Researcher: The binder, an antibody Fv, covers a stretch of beta strands and the neighbouring helical surface on an IrrE N-terminal-like domain-containing protein from Bacillaceae.

Target: MRFPYYTTTILEDLITQWYKRHKFTDPDDLNVYTIGSESQIFVTCRPTQASYMRVGKFQEIVLDSRLPYIHQREQFFHELCHALRHAGRQSFMPYSFYELQERDARHFTLYASLPTHMINDYNLSNPAIIDQLSHDFMIPRKVCIERLEKIKSRIVPSDKSNLINLRKEG

Starting design: VH: QVQLVESGGGVVQPGRSLRLSCAASGFTFSENNMHWVRQTTGKGLEWVAIIIRFKNIKYYADSVKGRLTISRDNSKNTLYLQMNSLRVEDTALYYCARTLITGSYQGQALDIWGQGTMVTVSS VL: DIQMTQSPSTLSASVGDRVTITCRASQSIIDDLAWYQQKPGKAPNLLIYKASSLHSGVPSRFSGSGSGTEFTLTISSLQPDDFATYYCQQDRDLITFGQGTRVEIK

Folding the sequences together gives this model.
Amino acid sequence: MRFPYYTTTILEDLITQWYKRHKFTDPDDLNVYTIGSESQIFVTCRPTQASYMRVGKFQEIVLDSRLPYIHQREQFFHELCHALRHAGRQSFMPYSFYELQERDARHFTLYASLPTHMINDYNLSNPAIIDQLSHDFMIPRKVCIERLEKIKSRIVPSDKSNLINLRKEG
Amino acid sequence: QVQLVESGGGVVQPGRSLRLSCAASGFTFSENNMHWVRQTTGKGLEWVAIIIRFKNIKYYADSVKGRLTISRDNSKNTLYLQMNSLRVEDTALYYCARTLITGSYQGQALDIWGQGTMVTVSS
Amino acid sequence: DIQMTQSPSTLSASVGDRVTITCRASQSIIDDLAWYQQKPGKAPNLLIYKASSLHSGVPSRFSGSGSGTEFTLTISSLQPDDFATYYCQQDRDLITFGQGTRVEIK
Repeated sequence: MRFPYYTTTILEDLITQWYKRHKFTDPDDLNVYTIGSESQIFVTCRPTQASYMRVGKFQEIVLDSRLPYIHQREQFFHELCHALRHAGRQSFMPYSFYELQERDARHFTLYASLPTHMINDYNLSNPAIIDQLSHDFMIPRKVCIERLEKIKSRIVPSDKSNLINLRKEG
Repeated sequence: QVQLVESGGGVVQPGRSLRLSCAASGFTFSENNMHWVRQTTGKGLEWVAIIIRFKNIKYYADSVKGRLTISRDNSKNTLYLQMNSLRVEDTALYYCARTLITGSYQGQALDIWGQGTMVTVSS
Repeated sequence: DIQMTQSPSTLSASVGDRVTITCRASQSIIDDLAWYQQKPGKAPNLLIYKASSLHSGVPSRFSGSGSGTEFTLTISSLQPDDFATYYCQQDRDLITFGQGTRVEIK
């Protein structure tokens, strides 16, 4: 990402810290089964509505096998938010995820599926950027659009001429 | 119609065994976590065990570990509780119950219960 | 192991009364709480799940509130059908029930 005036949210920073601790640095590292195994969460694919379930130490994310994989990946990051909310003081996950609320699940999905430290390497002014992100991250176009709109809305204008120039640079 | 029906209860002496059954109908049994819960006048409701829908994952209350075994046969839509080395304190009305599945809910609230089968352990 | 304590153990009330039952957890369960109603000779019926969500078919005079360690079931105007025993249940760490609260006719 080449927006030097973008200020990340606290949740984005927590996700980045978590991913870097596990050496997830490229889109190909965001394998749902790898993330699951690193988090002690079973990930299964069945012809049923996506869900998260826990009993004792057992945790499971079920992905809907009736949907294309790209939509299953969106489902995974949504259900992962619920898993982190229940993780509490697990040594793998930061304690601050314990306080995630249900309303945070959509924001978590955007930030975890399209993490700041990975998208920093992209030219976000490229006219094909949505297709490029959707292809590389295997995430639906609507999620990519929402992510970029959130980034644009948080650019702090320290100089309005610089902000305009950033939007026009390809 | 969604229904659970327990059977196999009875009067037995301490140290003996019983096998309880729970017949399920009216829903997709294989997609539900299933529980045994027991009830006495002295202790009220006491959770006994859960079997997760992938039949090899089970958890038990500490009071029954090593003596009671939960199992399921998805081809027969039947849940089981094998009860070994029974003690007087195992005397209770035994219910089977299923976990609620609704929307984004992820907990283990129990929306359908059977009417129970009575187990009496006495000399 | 998370202990669940209900208060009161027994409550006498009249039709039309507002009834409040409290459930306390020995450690935070966030909102992982359910409430059940049980009438004599019958199986328990689910009233409330996830602390405050009303189960399908349950009358709107029932409501749940609370989070963390303290939870409340409220019946806004007690009806004859509501004389029963009420149990809370946590599912944060396995499953445990409260000891029950019996609501009797005054």

Modeller: Structures and binding effects here are computed, and none has been tested experimentally. Numbering is sequential along each chain. Binder residues are marked VH or VL, and unmarked ones are the target's.

Researcher: What does VH p.Ile50Gly/p.Tyr59Val with VL p.Leu94His do?

Modeller: VH Ile50 and VH Tyr59 rest against Val55, and the tyrosine also packs on Phe58 and hydrogen-bonds to its backbone. VL Leu94 grazes Val55 and Gly56. The variant scores below the start, and no reliable bound structure emerges. Shrinking two side chains may leave this hydrophobic patch poorly covered.

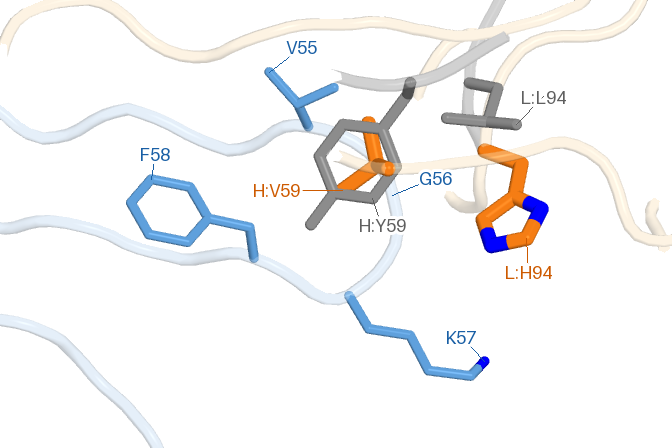
VH p.Tyr59Val and VL p.Leu94His by Val55 and Phe58, with old side chains gray, new ones orange and target residues blue. In every panel, a dashed line is a polar contact in that particular model; the discussion ignores those that don't recur across predictions.

Researcher: And VH p.Gln106Arg with VL p.Arg92Glu?

Modeller: VH Gln106, in CDR-H3, touches Tyr52 and His82, while VL Arg92, in CDR-L3, packs and hydrogen-bonds with His86. Predicted affinity is much higher, making this the best design so far. VH Arg106 hydrogen-bonds to Thr48 and lies on Ser51 and Met53. VL Glu92 still bonds to His86 and adds a salt bridge and backbone hydrogen bond to Arg54. An acid plausibly suits that basic neighbour, though either swap could drive the gain.

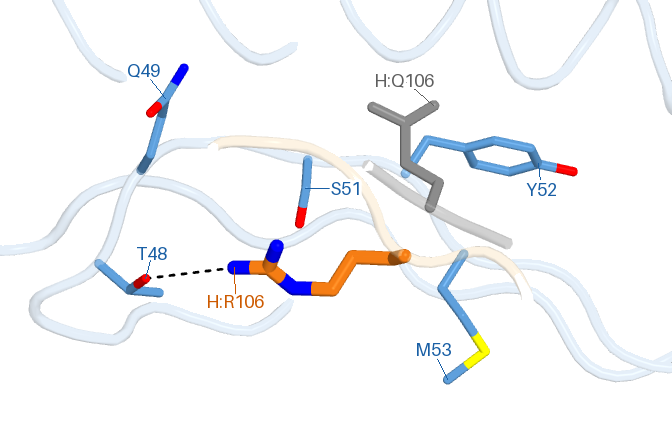
VH p.Gln106Arg near Thr48, Ser51 and Met53, with the old binder laid onto the new pose.

Researcher: What about VH p.Ile50Tyr/p.Tyr59Phe?

Modeller: Both original residues contact Val55, and VH Tyr59 also has Gly56, Phe58 and its backbone bond. This is a far poorer predicted binder, with no dependable pose. A ring at VH 50 may crowd the site, and phenylalanine lacks tyrosine's hydrogen-bonding hydroxyl.

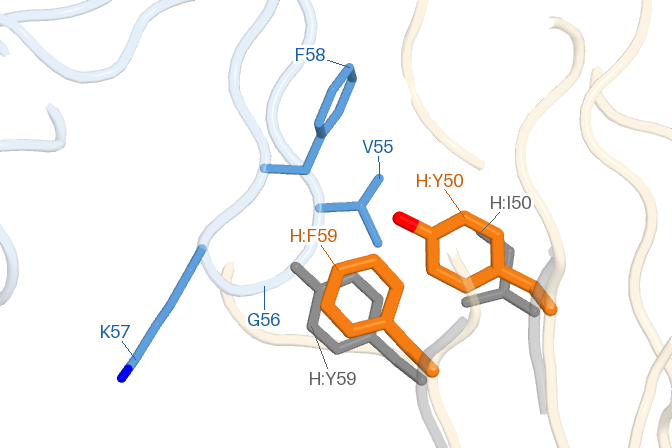
VH p.Ile50Tyr/p.Tyr59Phe beside Val55, Gly56 and Phe58.

Researcher: How does VH p.Glu31Asp/p.Phe54Val with VL p.Ser52Thr fare?

Modeller: VH Glu31 forms a salt bridge with Arg46, VH Phe54 lies on Thr44 and Phe58, and VL Ser52 has no stable contact. Predicted affinity is about unchanged, so the swaps are not kept. The shorter acid still reaches Arg46, the valine packs on Phe42 and Phe58, and the threonine stays clear. Equivalent contacts seem to replace the old ones.

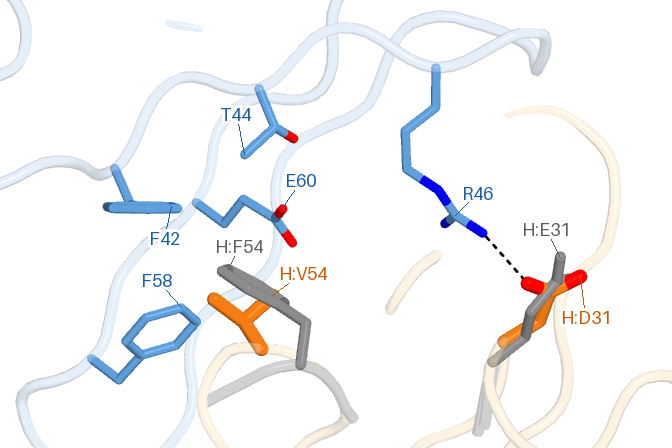
VH p.Glu31Asp/p.Phe54Val near Phe42, Arg46 and Phe58.

Researcher: Suppose VH p.Phe54Val/p.Arg106Gln accompanies VL p.Ser52Thr.

Modeller: Besides those two positions, this changes VH Arg106, which touches Thr48, Ser51 and Met53. The combination is predicted to impair binding. The glutamine packs only on Tyr52. Since the other two swaps were just tolerated, those lost strand contacts are the likely cost.

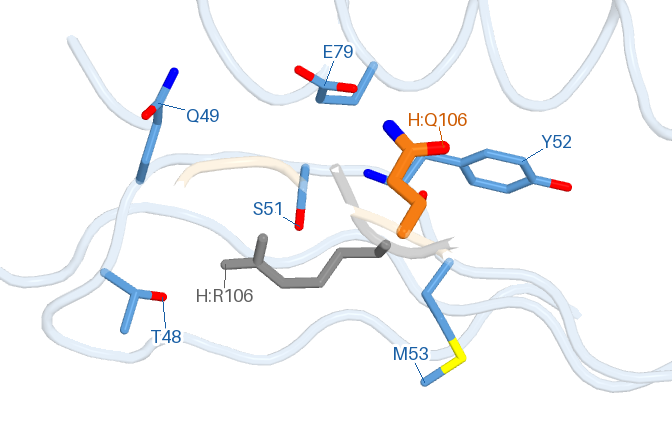
VH p.Arg106Gln beside Thr48, Ser51, Tyr52 and Met53.

Researcher: And VH p.Phe54Val with VL p.Ile30Phe?

Modeller: VH Phe54 covers Thr44 and Phe58, and VL Ile30 leans on Arg85 and His86. The variant scores level with the best design so far and is set aside. The valine again finds Phe42 and Phe58, while VL Phe30 touches only His86, apparently gaining little from its larger size.

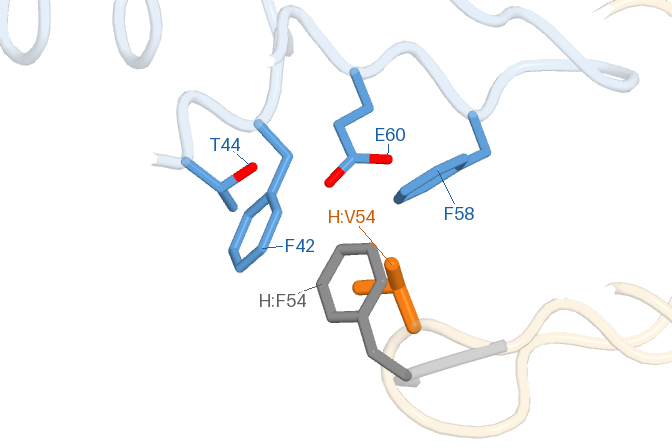
VH p.Phe54Val among Phe42, Thr44 and Phe58.

Researcher: What happens with VH p.Phe54Arg/p.Lys55Phe?

Modeller: In CDR-H2, VH Phe54 sits on Thr44 and Phe58, while VH Lys55 only brushes Phe42. The pair is predicted to improve binding and is carried forward. VH Phe55 packs on Phe42, Phe58 and Glu60, and VH Arg54 makes a salt bridge with Glu60, though it lies against the similarly charged Arg46. Aromatic packing and the ion pair probably outweigh that repulsion.

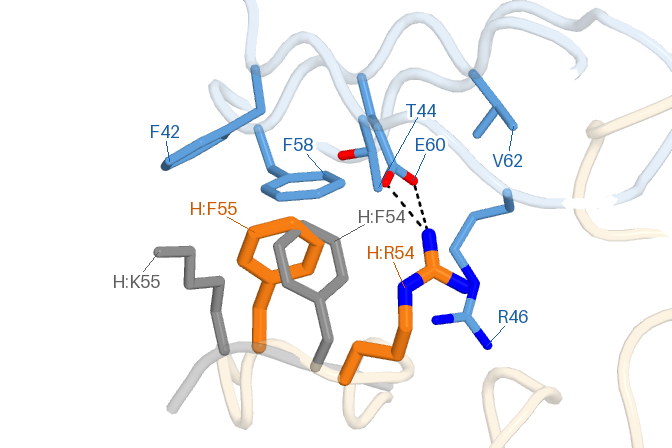
VH p.Phe54Arg/p.Lys55Phe near Phe42, Arg46, Phe58 and Glu60.

Researcher: What of VH p.Glu31Asp/p.Phe55Gly/p.Arg106Gln?

Modeller: VH Glu31 pairs with Arg46, VH Phe55 has the contacts just described, and VH Arg106 now spans Ser51, Tyr52 and Met53. Predicted affinity is much lower. The aspartate keeps the salt bridge, but glycine makes no lasting contact and glutamine shifts to Tyr52 and His82. Losing packing at two sites probably explains the drop.

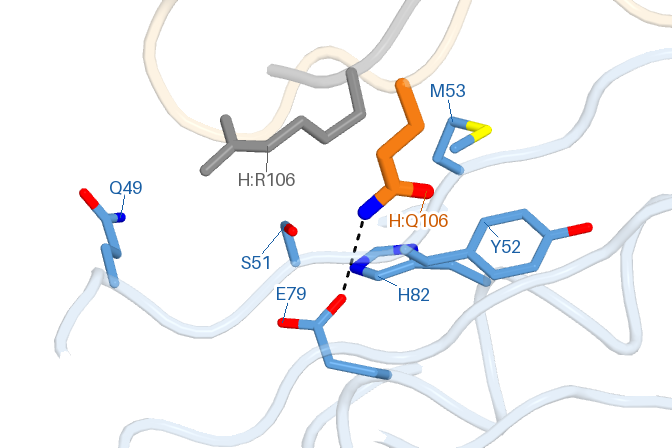
VH p.Arg106Gln near Ser51, Tyr52, Met53 and His82.

Researcher: And VH p.Asn33Leu/p.Ile50His with VL p.Ser28Tyr?

Modeller: VH Asn33 touches Met53, VH Ile50 touches Val55, and the backbone of VL Ser28 bonds to Arg89. The variant scores far below the best design so far and has no trustworthy pose. All three replacements of VH Ile50 share that result, suggesting a snug fit, though none was made alone.

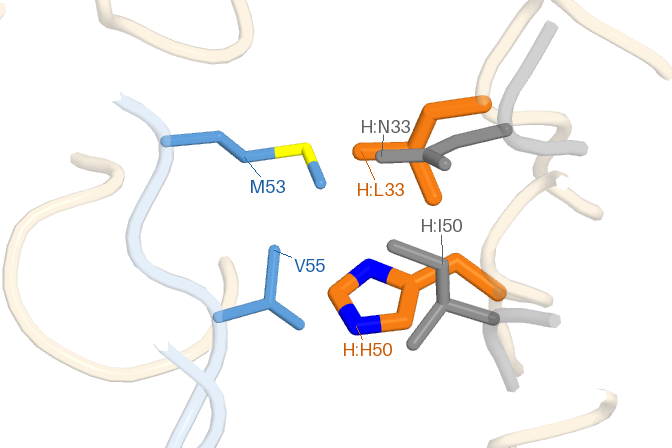
VH p.Asn33Leu/p.Ile50His beside Met53 and Val55.

Researcher: How about VH p.Tyr59Leu with VL p.Ser28Asp/p.Glu92Val?

Modeller: VH Tyr59 covers Val55, Gly56 and Phe58, and VL Ser28 bonds to Arg89. VL Glu92 pairs with Arg54 and Arg89 and hydrogen-bonds to His86. This is a much poorer predicted binder. The leucine retains only Val55, the aspartate has no steady partner, and the valine merely packs on Arg89. VL Asp32 picks up Arg54, but that seems too little to replace so many polar contacts.

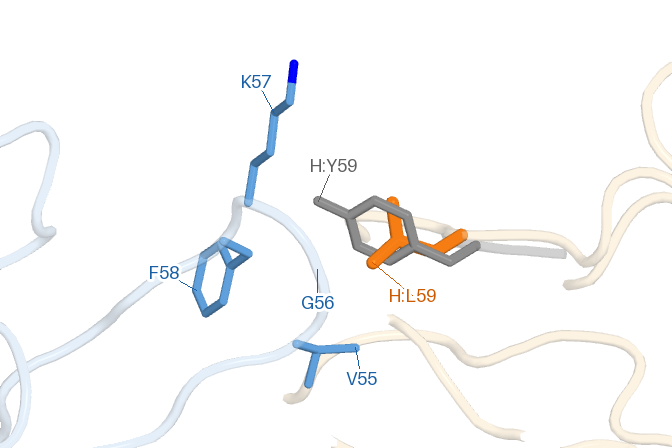
VH p.Tyr59Leu beside Val55, Gly56 and Phe58.

Researcher: What follows from VH p.Ile52Val with VL p.Ser28Tyr/p.Ile30Arg?

Modeller: VH Ile52 packs on Val55 and Phe58, VL Ser28 bonds to Arg89, and VL Ile30 touches His86. Predicted binding holds roughly steady, and nothing is adopted. The valine keeps both partners, while the tyrosine loses Arg89. VL Arg30 hydrogen-bonds to His86 but approaches the positive Arg54 and Arg85, so gains and losses may cancel.

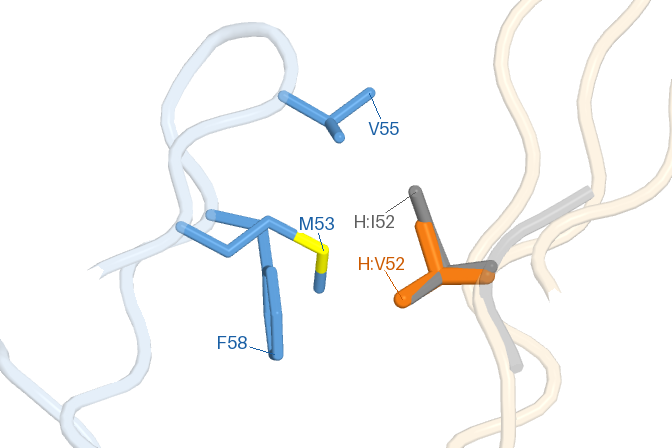
VH p.Ile52Val near Met53, Val55 and Phe58.

Researcher: And VH p.Glu31Asp/p.Arg106Gln?

Modeller: VH Glu31 meets Arg46, and VH Arg106 lies along Ser51 to Met53. Predicted affinity is lower. The salt bridge survives, but glutamine touches Tyr52 and His82 and misses Ser51 and Met53, again the likely cause. The larger drop when VH p.Phe55Gly joined these same swaps supports a real contribution from that phenylalanine.

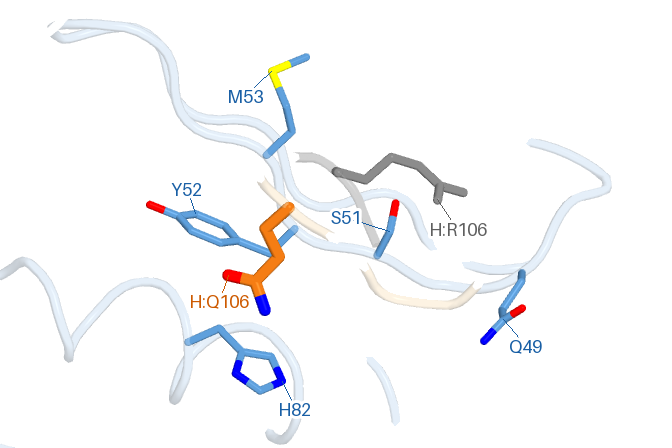
VH p.Arg106Gln among Ser51, Tyr52, Met53 and His82.

Researcher: What does VL p.Asp32Glu/p.Glu92Tyr do?

Modeller: VL Asp32 scarcely reaches His86, while VL Glu92 engages Arg54, Arg89 and His86. The variant is a comparable predicted binder and is not retained. The tyrosine keeps only the backbone bond to Arg54, but VL Glu32 takes over the Arg54 salt bridge and the His86 hydrogen bond. A glutamate can apparently serve from either loop.

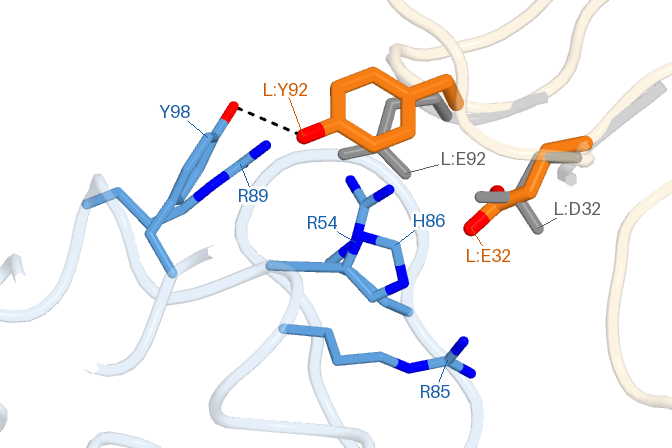
VL p.Asp32Glu/p.Glu92Tyr near Arg54, His86 and Arg89.

Researcher: And VH p.Arg106Met with VL p.Glu92Leu?

Modeller: VH Arg106 contacts Ser51 to Met53, and VL Glu92 has those same three partners. These swaps are predicted to impair binding. Like glutamine, methionine settles on Tyr52 and His82. Leucine retains just the backbone bond to Arg54, although VL Asp32 pairs with that arginine. Either loss could be responsible.

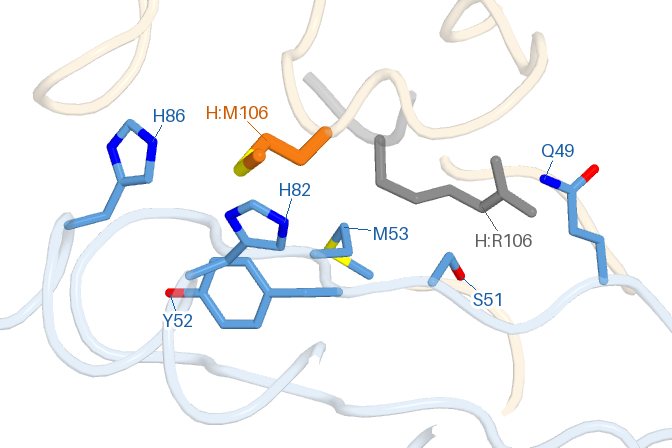
VH p.Arg106Met near Ser51, Tyr52, Met53 and His82.

Researcher: What about VH p.Tyr105Arg/p.Arg106Ile with VL p.Ile30Met?

Modeller: VH Tyr105 has no consistent contact, VH Arg106 covers Ser51 to Met53, and VL Ile30 rests on His86. The variant scores above the best design so far and replaces it. VH Arg105 packs on His82, and VL Met30 keeps His86. VH Ile106 holds Ser51 and Met53, and both it and VH Ser104 form backbone-to-backbone hydrogen bonds with Tyr52. Beta-branched isoleucine may encourage this strand-like pairing, though the swaps cannot be credited separately. Positive charge appears unnecessary at VH 106.

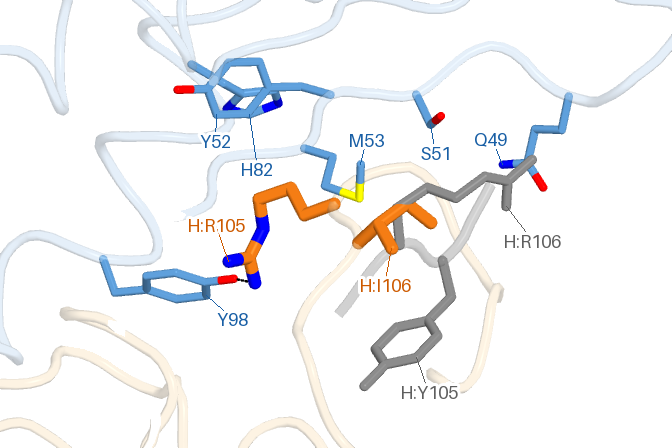
VH p.Tyr105Arg/p.Arg106Ile beside Ser51, Tyr52, Met53 and His82.

Researcher: And VH p.Glu31Tyr with VL p.Ser28Val/p.Asp93Ser?

Modeller: VH Glu31 bridges to Arg46, while neither VL residue has a stable contact now. This is a poorer predicted binder. The tyrosine packs on Arg46 without offsetting its charge, and VH Arg53 comes close to that arginine. The new VL residues still make no steady contact, so the missing acid is the likeliest reason.

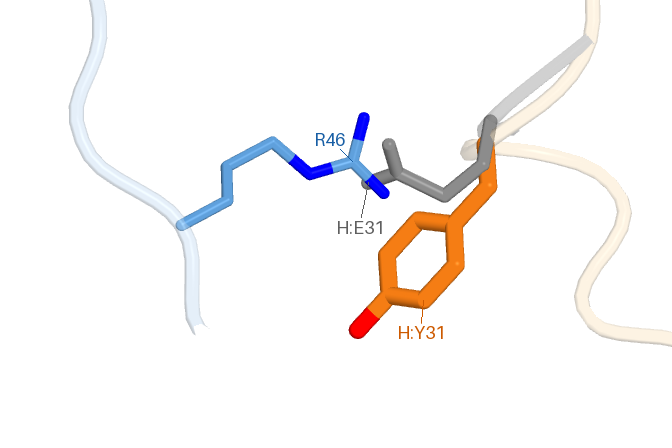
VH p.Glu31Tyr beside Arg46.

Researcher: Which design comes out best overall?

Modeller: The one carrying VH p.Phe54Arg/p.Lys55Phe/p.Tyr105Arg/p.Gln106Ile and VL p.Ile30Met/p.Arg92Glu. Its predicted affinity is much higher than the start's, and its interface is modelled with confidence.

Its sequence: VH: QVQLVESGGGVVQPGRSLRLSCAASGFTFSENNMHWVRQTTGKGLEWVAIIIRRFNIKYYADSVKGRLTISRDNSKNTLYLQMNSLRVEDTALYYCARTLITGSRIGQALDIWGQGTMVTVSS VL: DIQMTQSPSTLSASVGDRVTITCRASQSIMDDLAWYQQKPGKAPNLLIYKASSLHSGVPSRFSGSGSGTEFTLTISSLQPDDFATYYCQQDEDLITFGQGTRVEIK

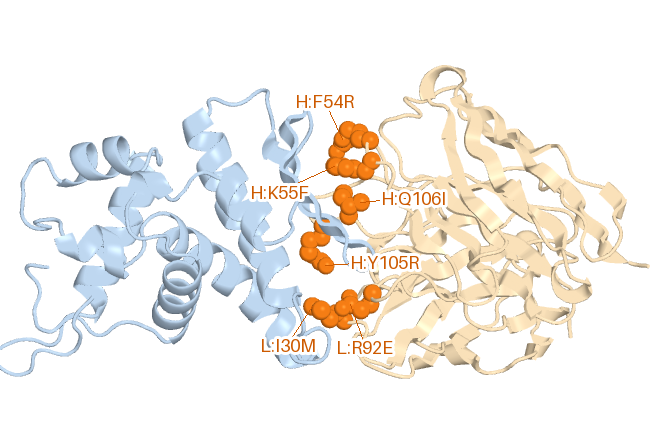
The whole final complex, with the target pale blue, the binder pale orange and side chains that differ from the start as orange spheres.

Researcher: What does this target want from a binder?

Modeller: The predictions favor hydrophobic cover over Phe42, Val55 and Phe58: isoleucine at VH 50, isoleucine or valine at VH 52, phenylalanine at VH 55 and a hydrogen-bonding tyrosine at VH 59. At VH 106 they favor a residue that reaches Ser51 and Met53, as isoleucine and arginine do, ideally with the loop's backbone paired to Tyr52.

Around that core they favor complementary charges: an acid at VH 31 for Arg46, arginines at VH 53 and VH 54 for Glu60, and a glutamate at VL 92 or VL 32 for Arg54. VL 30 tolerates varied side chains against His86.

They argue against replacing VH Ile50 or VH Tyr59, stripping away VH Phe55, placing glutamine or methionine at VH 106, and removing those acids without a substitute. Because the swaps came in groups, most of these preferences remain inferences.